The target is the phage tail assembly chaperone-like domain-containing protein from Achromobacter.

Target sequence: MAFVWKNSGWFESIEGGYRVDPEYKAELMTGQVIEHYIATAEDGRPYLEKRPDPTVENLAQAVRADRDELLRLSDWSQMPDVSESIRAAYVPYRQALRDITSQARFPMNVVFPEKPKAN

Starting minibinder sequence: SPEIFFAKREELKEILIEAVKKMLELEEKGDFSEIKKVIEELMEAFRNKGFFNPQYKEVFKDIRKWFKPIR

Co-folded model of the target and the binder:
Amino acid sequence: MAFVWKNSGWFESIEGGYRVDPEYKAELMTGQVIEHYIATAEDGRPYLEKRPDPTVENLAQAVRADRDELLRLSDWSQMPDVSESIRAAYVPYRQALRDITSQARFPMNVVFPEKPKAN
Amino acid sequence: SPEIFFAKREELKEILIEAVKKMLELEEKGDFSEIKKVIEELMEAFRNKGFFNPQYKEVFKDIRKWFKPIR
């Protein structure tokens, strides 16, 4: 098992690495999940450090990318050979996606529309 | 509204923590192909739960770096 930390990675053995016990490795790996990452101290010890908050521009780009993907995934609903009832059900969903950037709390707190129910 | 954000974030953190614990067990057994499947299922679960900020992309990048297979 790899318990030696060096170069932002885990090794079984490496010269100049910092060895930790299994419980501490698990604590680091589970603690880094969203708000932290594993940083390296001056003596080589790994520890949890808080990630920088994303910028407003970073969030806006991410929201637009996810919105565009959801539009692409729903393009089938607008094909001519799709039933009128299905196409009509997806129109407001797709419009809410196109309007995602008009939400008052965009890009900080965006509510994505729910897809129409199956069928 | 901040309470709703924190509740969704905590739910996603629990999903992540459980997945990482499972991946650590699989690493101990050397089941690296199974670790890849866990990562893929985790990404799908996050998308379905509406986790749309760039911080999760950094998390998955880090996880993949630490569990990559060795030839």

All structures and binding outcomes here are computed predictions, and none comes from an experiment.

## Round 1: L24V

The L24V variant looks like a worse binder than the parent sequence in the predictions. L24, on the binder's first helix, rests against the target's A26 and M29. Valine is shorter and less suited to a helix, which may weaken that fit, but the variant has no reliably placed complex to inspect. Leucine stays.

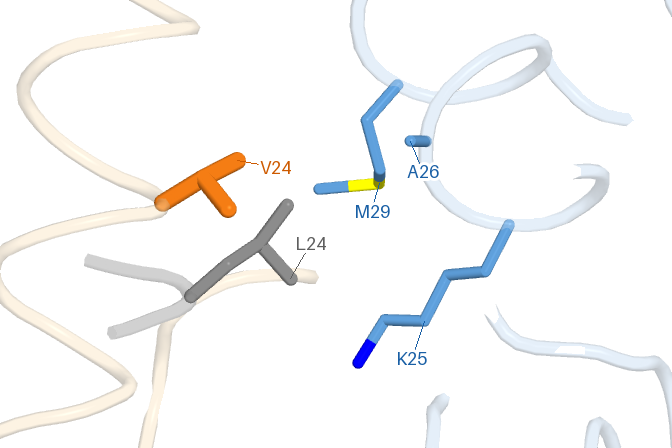
The L24V swap near target K25, A26 and M29, with the old side chain gray, the new one orange and target residues blue. Each close-up shows one of several predicted models, with close polar atoms joined by dashes; the text counts only contacts that most of the models share.

## Round 2: K13E

In simulations, the K13E variant binds far more favorably than the parent sequence. K13, also on helix 1, touches target I34 and forms a salt bridge with E35. Glutamate gives up that bridge but lies along target Q32, V33 and I34 and hydrogen-bonds to the backbone from V33 to E35. A carboxylate suits exposed backbone NH groups, which may explain the gain in this pose. K13E is carried forward.

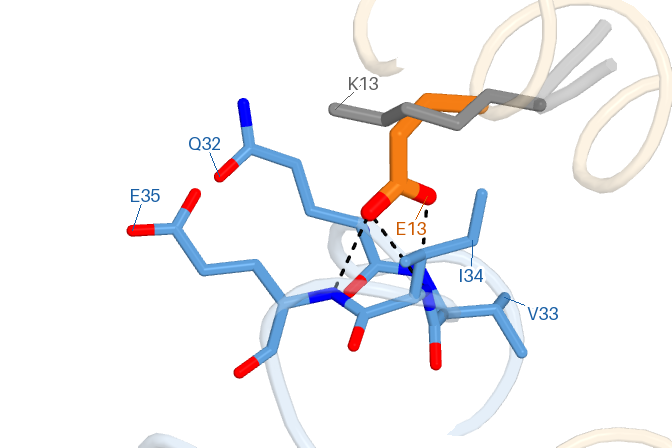
K13E beside target Q32, V33, I34 and E35.

## Round 3: L12F/E13D/E27P/F51L

With L12F/E13D/E27P/F51L, affinity is expected to fall sharply. In the parent, L12 and E13 meet the target's I34 loop, E27 pairs with target K25, and F51 has no lasting contact. The variant cannot be placed with confidence. Proline may disrupt helix 1 and aspartate may fall short of the loop, but neither effect is isolated. The parent is kept.

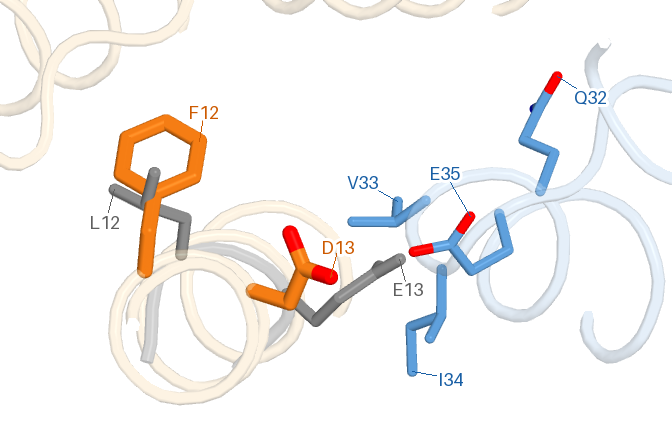
E13D and L12F near target Q32, V33, I34 and E35.

## Round 4: F52W/V59T/I63L/W66Q

The F52W/V59T/I63L/W66Q variant is predicted to be a better binder than the parent sequence. In a binder loop, F52 lies against target V63, D66 and F112, and its replacement, tryptophan, hydrogen-bonds to D66. On helix 3, T59 keeps valine's contact with target V33 but not I34, while position 63 remains marginal. Q66 loses tryptophan's contacts with target V33 and I38, retains W10 and M29, and hydrogen-bonds to Q32.

Adding polar partners beside hydrophobic contacts plausibly helps, though no single swap can take the credit. All four enter the parent sequence.

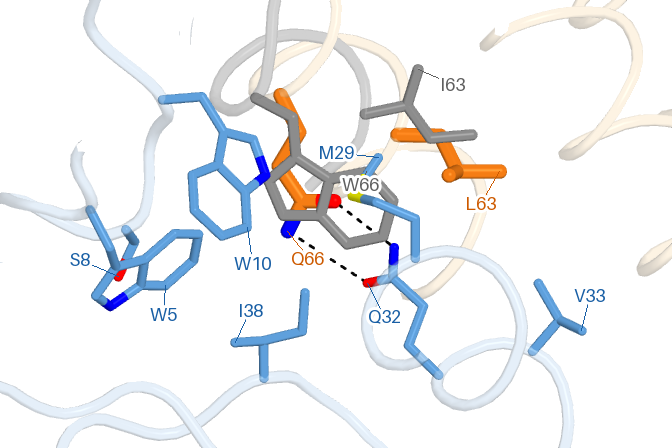
W66Q and I63L among target W5, W10, M29, Q32, V33 and I38.

## Round 5: E27A/E28P/E44R/D62E

The modelled E27A/E28P/E44R/D62E variant binds far less favorably than the parent sequence. A27 loses the salt bridge to target K25, and E62 only grazes target R51, with which D62 pairs. P28 still touches target M1 but may distort helix 1, and position 44 stays clear of the target. The lost charge pairs are plausible contributors, and the set is discarded.

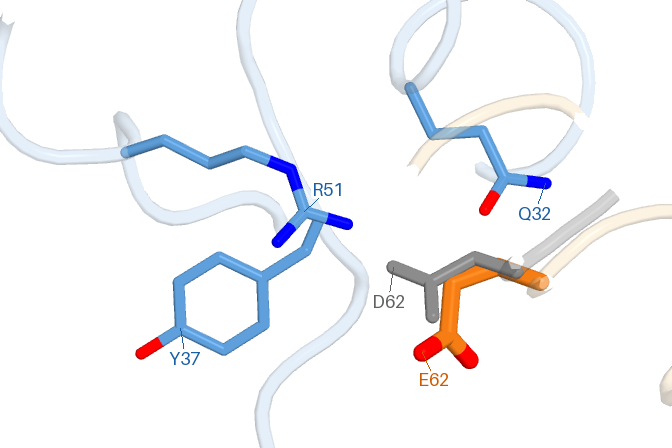
D62E near target Q32, Y37 and R51.

## Round 6: Q66N

With Q66N, predicted affinity drops steeply. Asparagine keeps the contacts with target W10 and M29 and the hydrogen bond to Q32, so the local contacts do not explain the drop. Elsewhere, binder Q55 loses its hold on target R51 and P52, hinting that the shorter side chain shifts helix 3. Q66 stays.

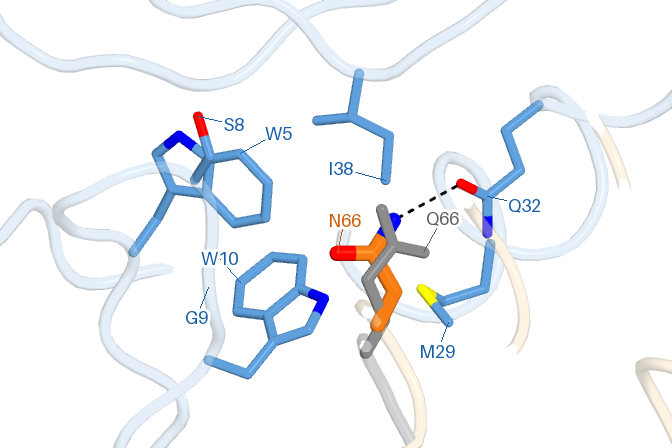
Q66N near target W10, M29 and Q32.

## Round 7: N48Q/E58G/K65H/I70P

The N48Q/E58G/K65H/I70P variant looks like neither a better nor a worse binder in the predictions. Q48, on helix 2, loses contact with target E114, while P70 finds target E12. H65 keeps lysine's contacts with target N7 and S8 and adds a hydrogen bond to the S8 backbone. Position 58 only brushes target R51 either way. These peripheral changes may be small or may cancel, and the parent is unchanged.

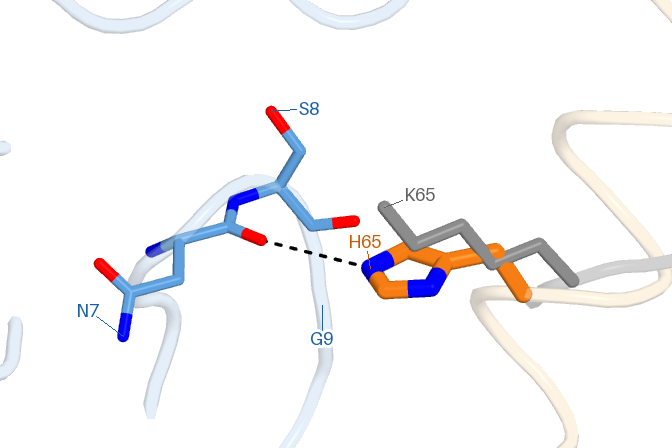
K65H beside target N7, S8 and G9.

## Round 8: L24R

In simulations, L24R binds far less favorably than the parent sequence. Arginine still touches target A26 but loses M29, as does binder V20, and binder I17 slips from target T30 and I34. A long, charged side chain seems poorly matched to this nonpolar patch. Together with L24V, this suggests a need for both leucine's reach and its hydrophobicity, and L24 remains.

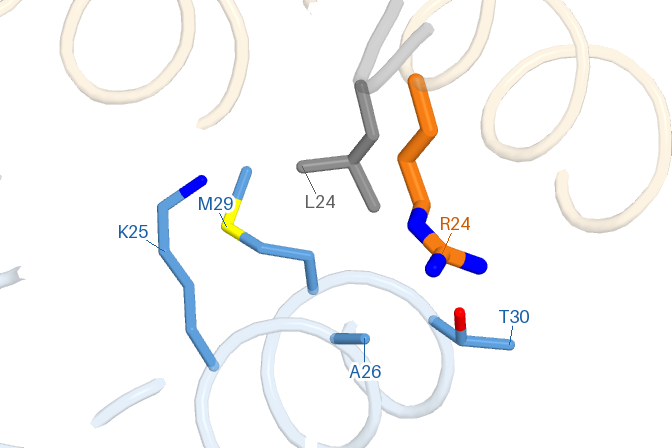
L24R near target K25, A26, M29 and T30.

## Round 9: G50L

With G50L, affinity will probably stay put, according to the model. G50 sits in a binder loop that skims target N109, V110 and V111, and leucine merely skims V110. The added hydrophobic bulk apparently finds no pocket to fill, and the swap is not adopted.

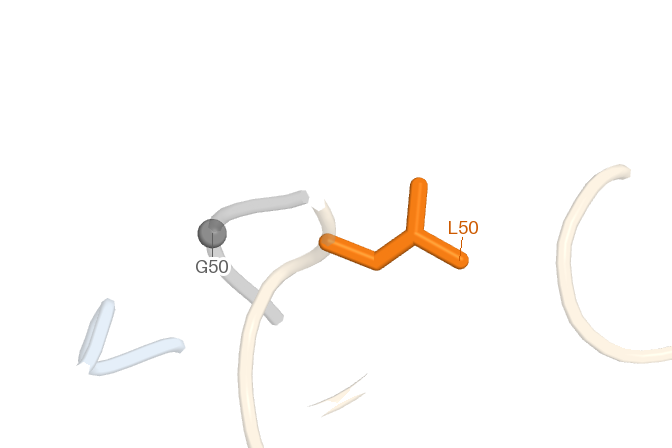
G50L, with the old binder laid onto the new pose and no target residue close enough to draw.

## Round 10: F5V

The F5V variant is predicted to bind about as well as the parent sequence. Near the start of helix 1, neither side chain makes a lasting contact with the target in this pose, so removing the ring probably costs little. F5 stays.

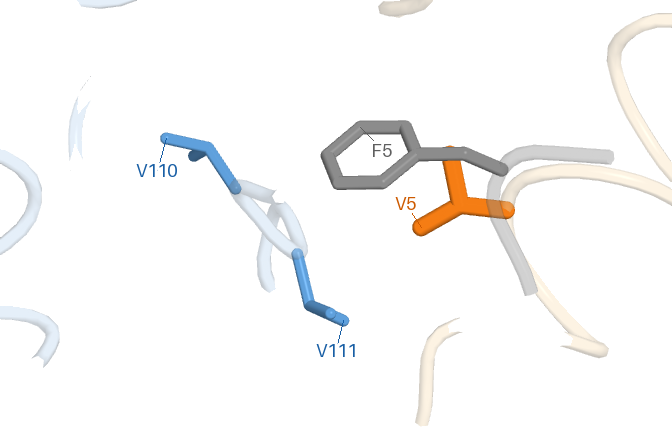
F5V near target V110 and V111, with the old binder laid onto the new pose.

## Round 11: E13K

The modelled E13K variant binds more favorably than the parent sequence. In this parent, E13 no longer has its backbone hydrogen bonds from round 2 and sits close to the like charge of target E35. Lysine turns that repulsion into a salt bridge and lies along target V33, I34 and E35. Binder I4 also gains target N109, and F5 gains P54 and L59.

The swap undoes round 2, so the preferred charge here appears to depend on the rest of the binder and its pose. E13K is carried forward.

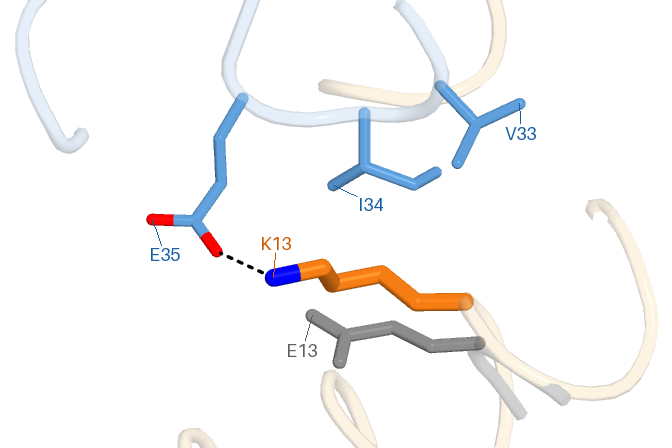
E13K beside target V33, I34 and E35.

## Round 12: L63M

With L63M, affinity is expected to decrease. L63, on helix 3, only grazes target M29 and Q32, and methionine only grazes V33. Such faint contacts do not explain the result, although leucine may support the binder's own core better. L63 is retained.

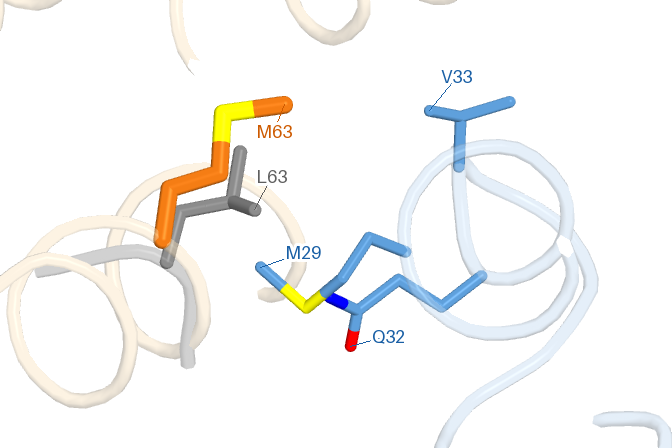
L63M near target M29, Q32 and V33.

## Round 13: L24M/R47M/P54K/K57Q

The L24M/R47M/P54K/K57Q variant looks like a far worse binder in the predictions. M24 keeps leucine's contacts, and M47 keeps both the side-chain contact and the backbone hydrogen bond with target F112. On helix 3, K54 loses proline's close fit against target L59 and A62, and Q57 replaces a salt bridge to target D66 with a hydrogen bond. These two losses are the visible suspects, but neither is tested alone. The parent stands.

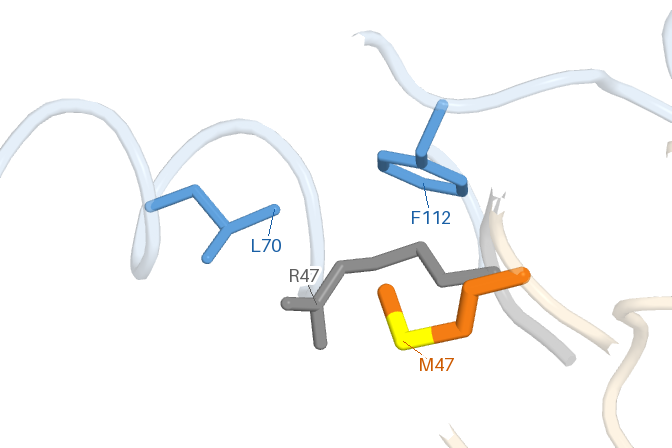
R47M beside target L70 and F112.

## Round 14: L16M/E27L/Y56F/E58I

In simulations, L16M/E27L/Y56F/E58I binds far less favorably than the parent sequence. M16 still meets target V33 and I34, F56 moves closer to I34, and I58 still touches R51. L27 reaches target M1 but forfeits the salt bridge with K25. Removing two glutamates near positive target residues may outweigh the added nonpolar contact. None of the swaps is kept.

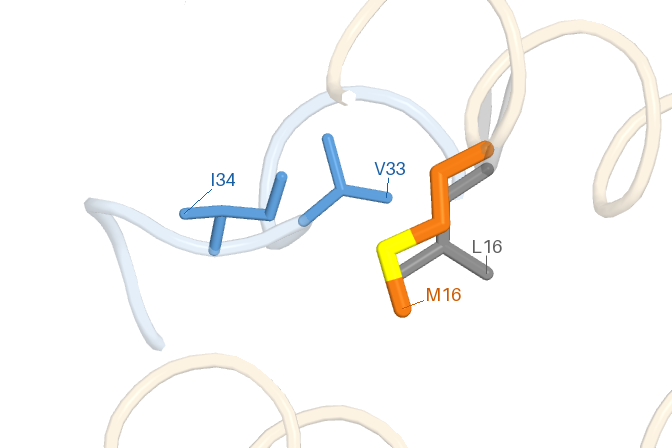
L16M against target V33 and I34.

## Round 15: Q66N

With Q66N, now in the K13 background, predicted affinity falls sharply. Asparagine keeps target M29 and the hydrogen bond to Q32 but no longer reaches W10. Since W10 contact survives in round 6, its loss cannot explain both results. More likely, glutamine's extra methylene lets the amide meet Q32 without disturbing the wider interface. Q66 stays.

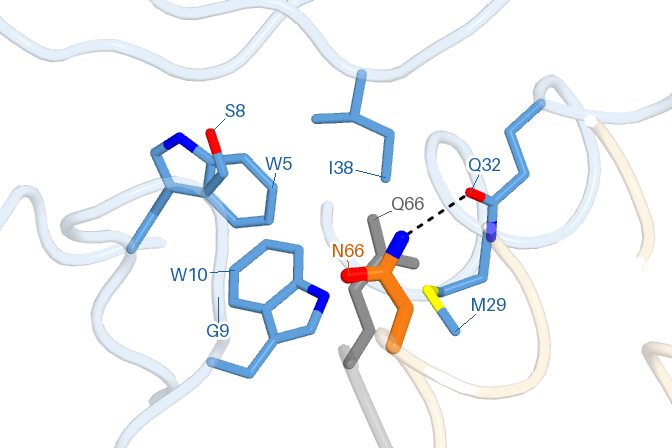
Q66N among target W5, W10, M29, Q32 and I38.

## Round 16: P2M/E28W/K57N/D62W

The P2M/E28W/K57N/D62W variant is predicted to be a far worse binder than the parent sequence. M2 spreads over target T55, V56, L59 and M108, W28 adds P22, and W62 reaches W5, S8, W10, M29 and Q32. However, binder positions 57 and 62 lose their salt bridges to target D66 and R51, and binder K13 and I17 leave target V33. The new bulk may displace contacts that matter more, and the set is dropped.

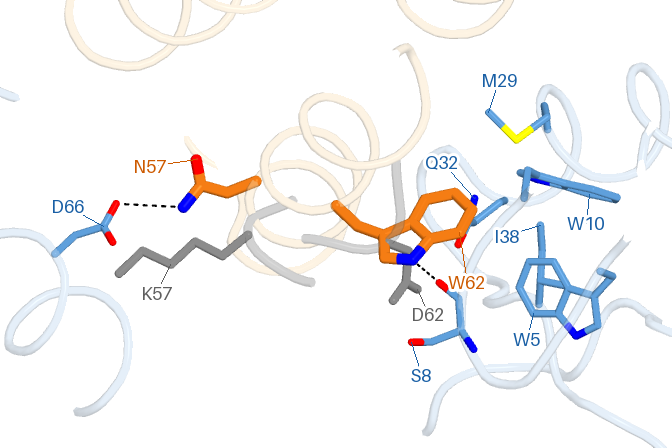
D62W and K57N with target W5, S8, W10, M29, Q32 and D66.

## Round 17: F5D

The modelled F5D variant binds less favorably than the parent sequence. F5 now rests on target P54, L59 and M108, whereas aspartate only brushes N109. Binder R9 also loses its salt bridge to target D53. A small, charged group probably suits this hydrophobic patch poorly. The neutral F5V result is compatible, since valine is nonpolar and F5 was not engaged in that parent. F5 remains.

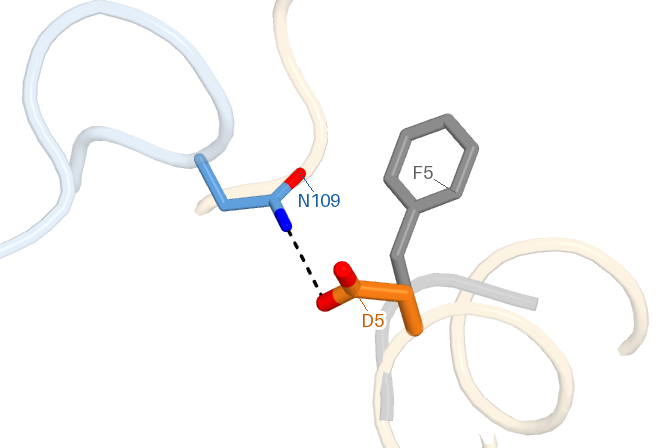
F5D near target N109, with the old binder laid onto the new pose.

## Round 18: E27A/G50P/K65Y/Q66R

With E27A/G50P/K65Y/Q66R, affinity is expected to decrease greatly. P50 touches target V111, and Y65 lies along N7, S8 and G9. R66 keeps target M29 and Q32 and adds W5, S8 and I38, but leaves W10. Meanwhile, A27 loses the bridge to target K25, and binder R47 separates from target F112, perhaps because proline reshapes the nearby loop. The cause cannot be pinned on one swap, and the parent is kept.

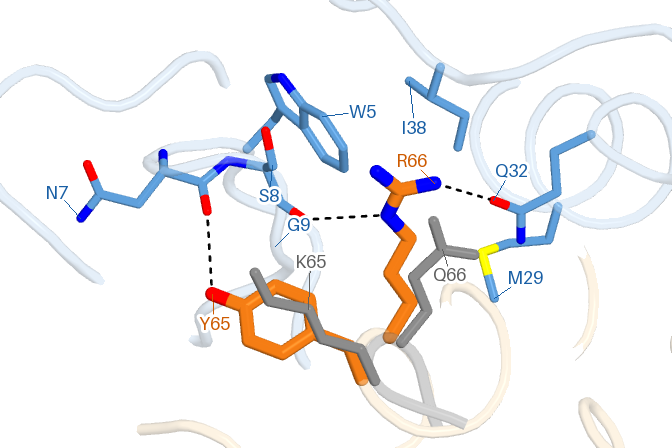
Q66R and K65Y near target W5, N7, S8, M29, Q32 and I38.

## Round 19: T59I

The T59I variant looks like a far worse binder in the predictions. In this parent, T59 touches target V33 and hydrogen-bonds to the backbone of I34. Isoleucine touches I34 but cannot make that bond, and binder F5 comes away from target P54 and L59. A small side chain with a hydroxyl appears to suit this loop better than a larger hydrocarbon. T59 stays.

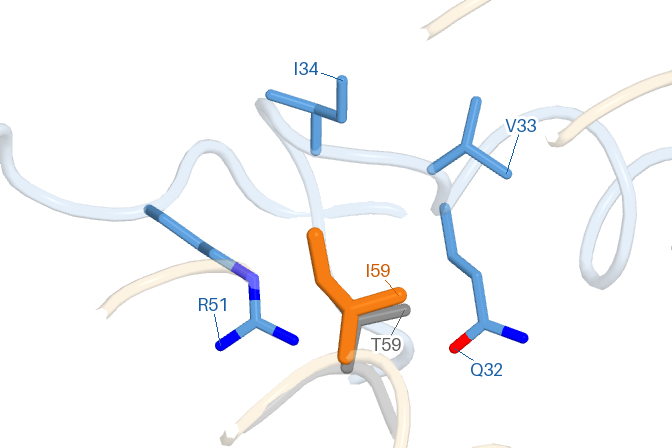
T59I beside target Q32, V33, I34 and R51.

## What the target wants

The best design overall is the parent sequence from round 11: SPEIFFAKREELKEILIEAVKKMLELEEKGDFSEIKKVIEELMEAFRNKGFWNPQYKETFKDLRKQFKPIR

It differs from the start by F52W/V59T/I63L/W66Q, with position 13 back at lysine. It is predicted to bind far better than the starting design, and its interface is modelled with confidence.

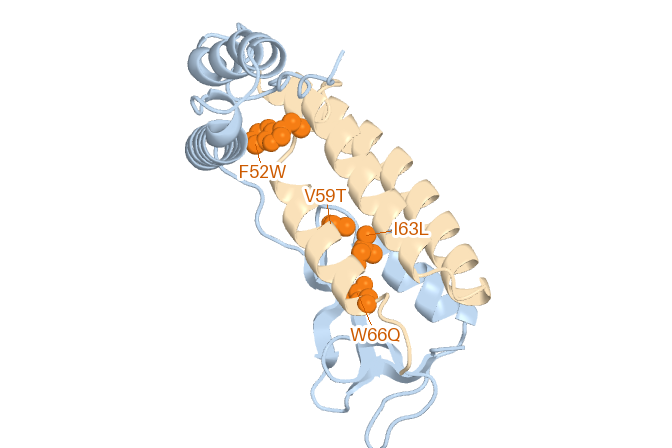
The final complex, with the target pale blue, the binder pale orange and the side chains that differ from the start as orange spheres.

The predictions favor a hydrophobic face on helix 1, where binder L12, L16, I17, V20 and L24 cover target A26, M29, T30, V33 and I34. Position 24 prefers leucine to valine or arginine. Position 5 suits a nonpolar residue facing target P54, L59 and M108, and W52 offers both a ring for target F112 and a hydrogen bond to D66.

On helix 3, they favor precisely sized polar residues: threonine at 59 for the target's I34 backbone, and glutamine at 66 for target Q32. Leucine is preferred to methionine at 63.

Salt bridges complete the modelled interface, joining binder R9 and K13 to target E35, E27 to K25, K57 to D66, and D62 to R51. Lysine is favored at 13 in this background, though glutamate is favored in the starting one. Every variant that changes position 27, 57 or 62 fares far worse, but always alongside other swaps.

The predictions argue against placing charge on the hydrophobic patches, shortening Q66, replacing T59 with isoleucine, and trading salt bridges for bulk. Prolines within helix 1 are also suspect, though never tested alone.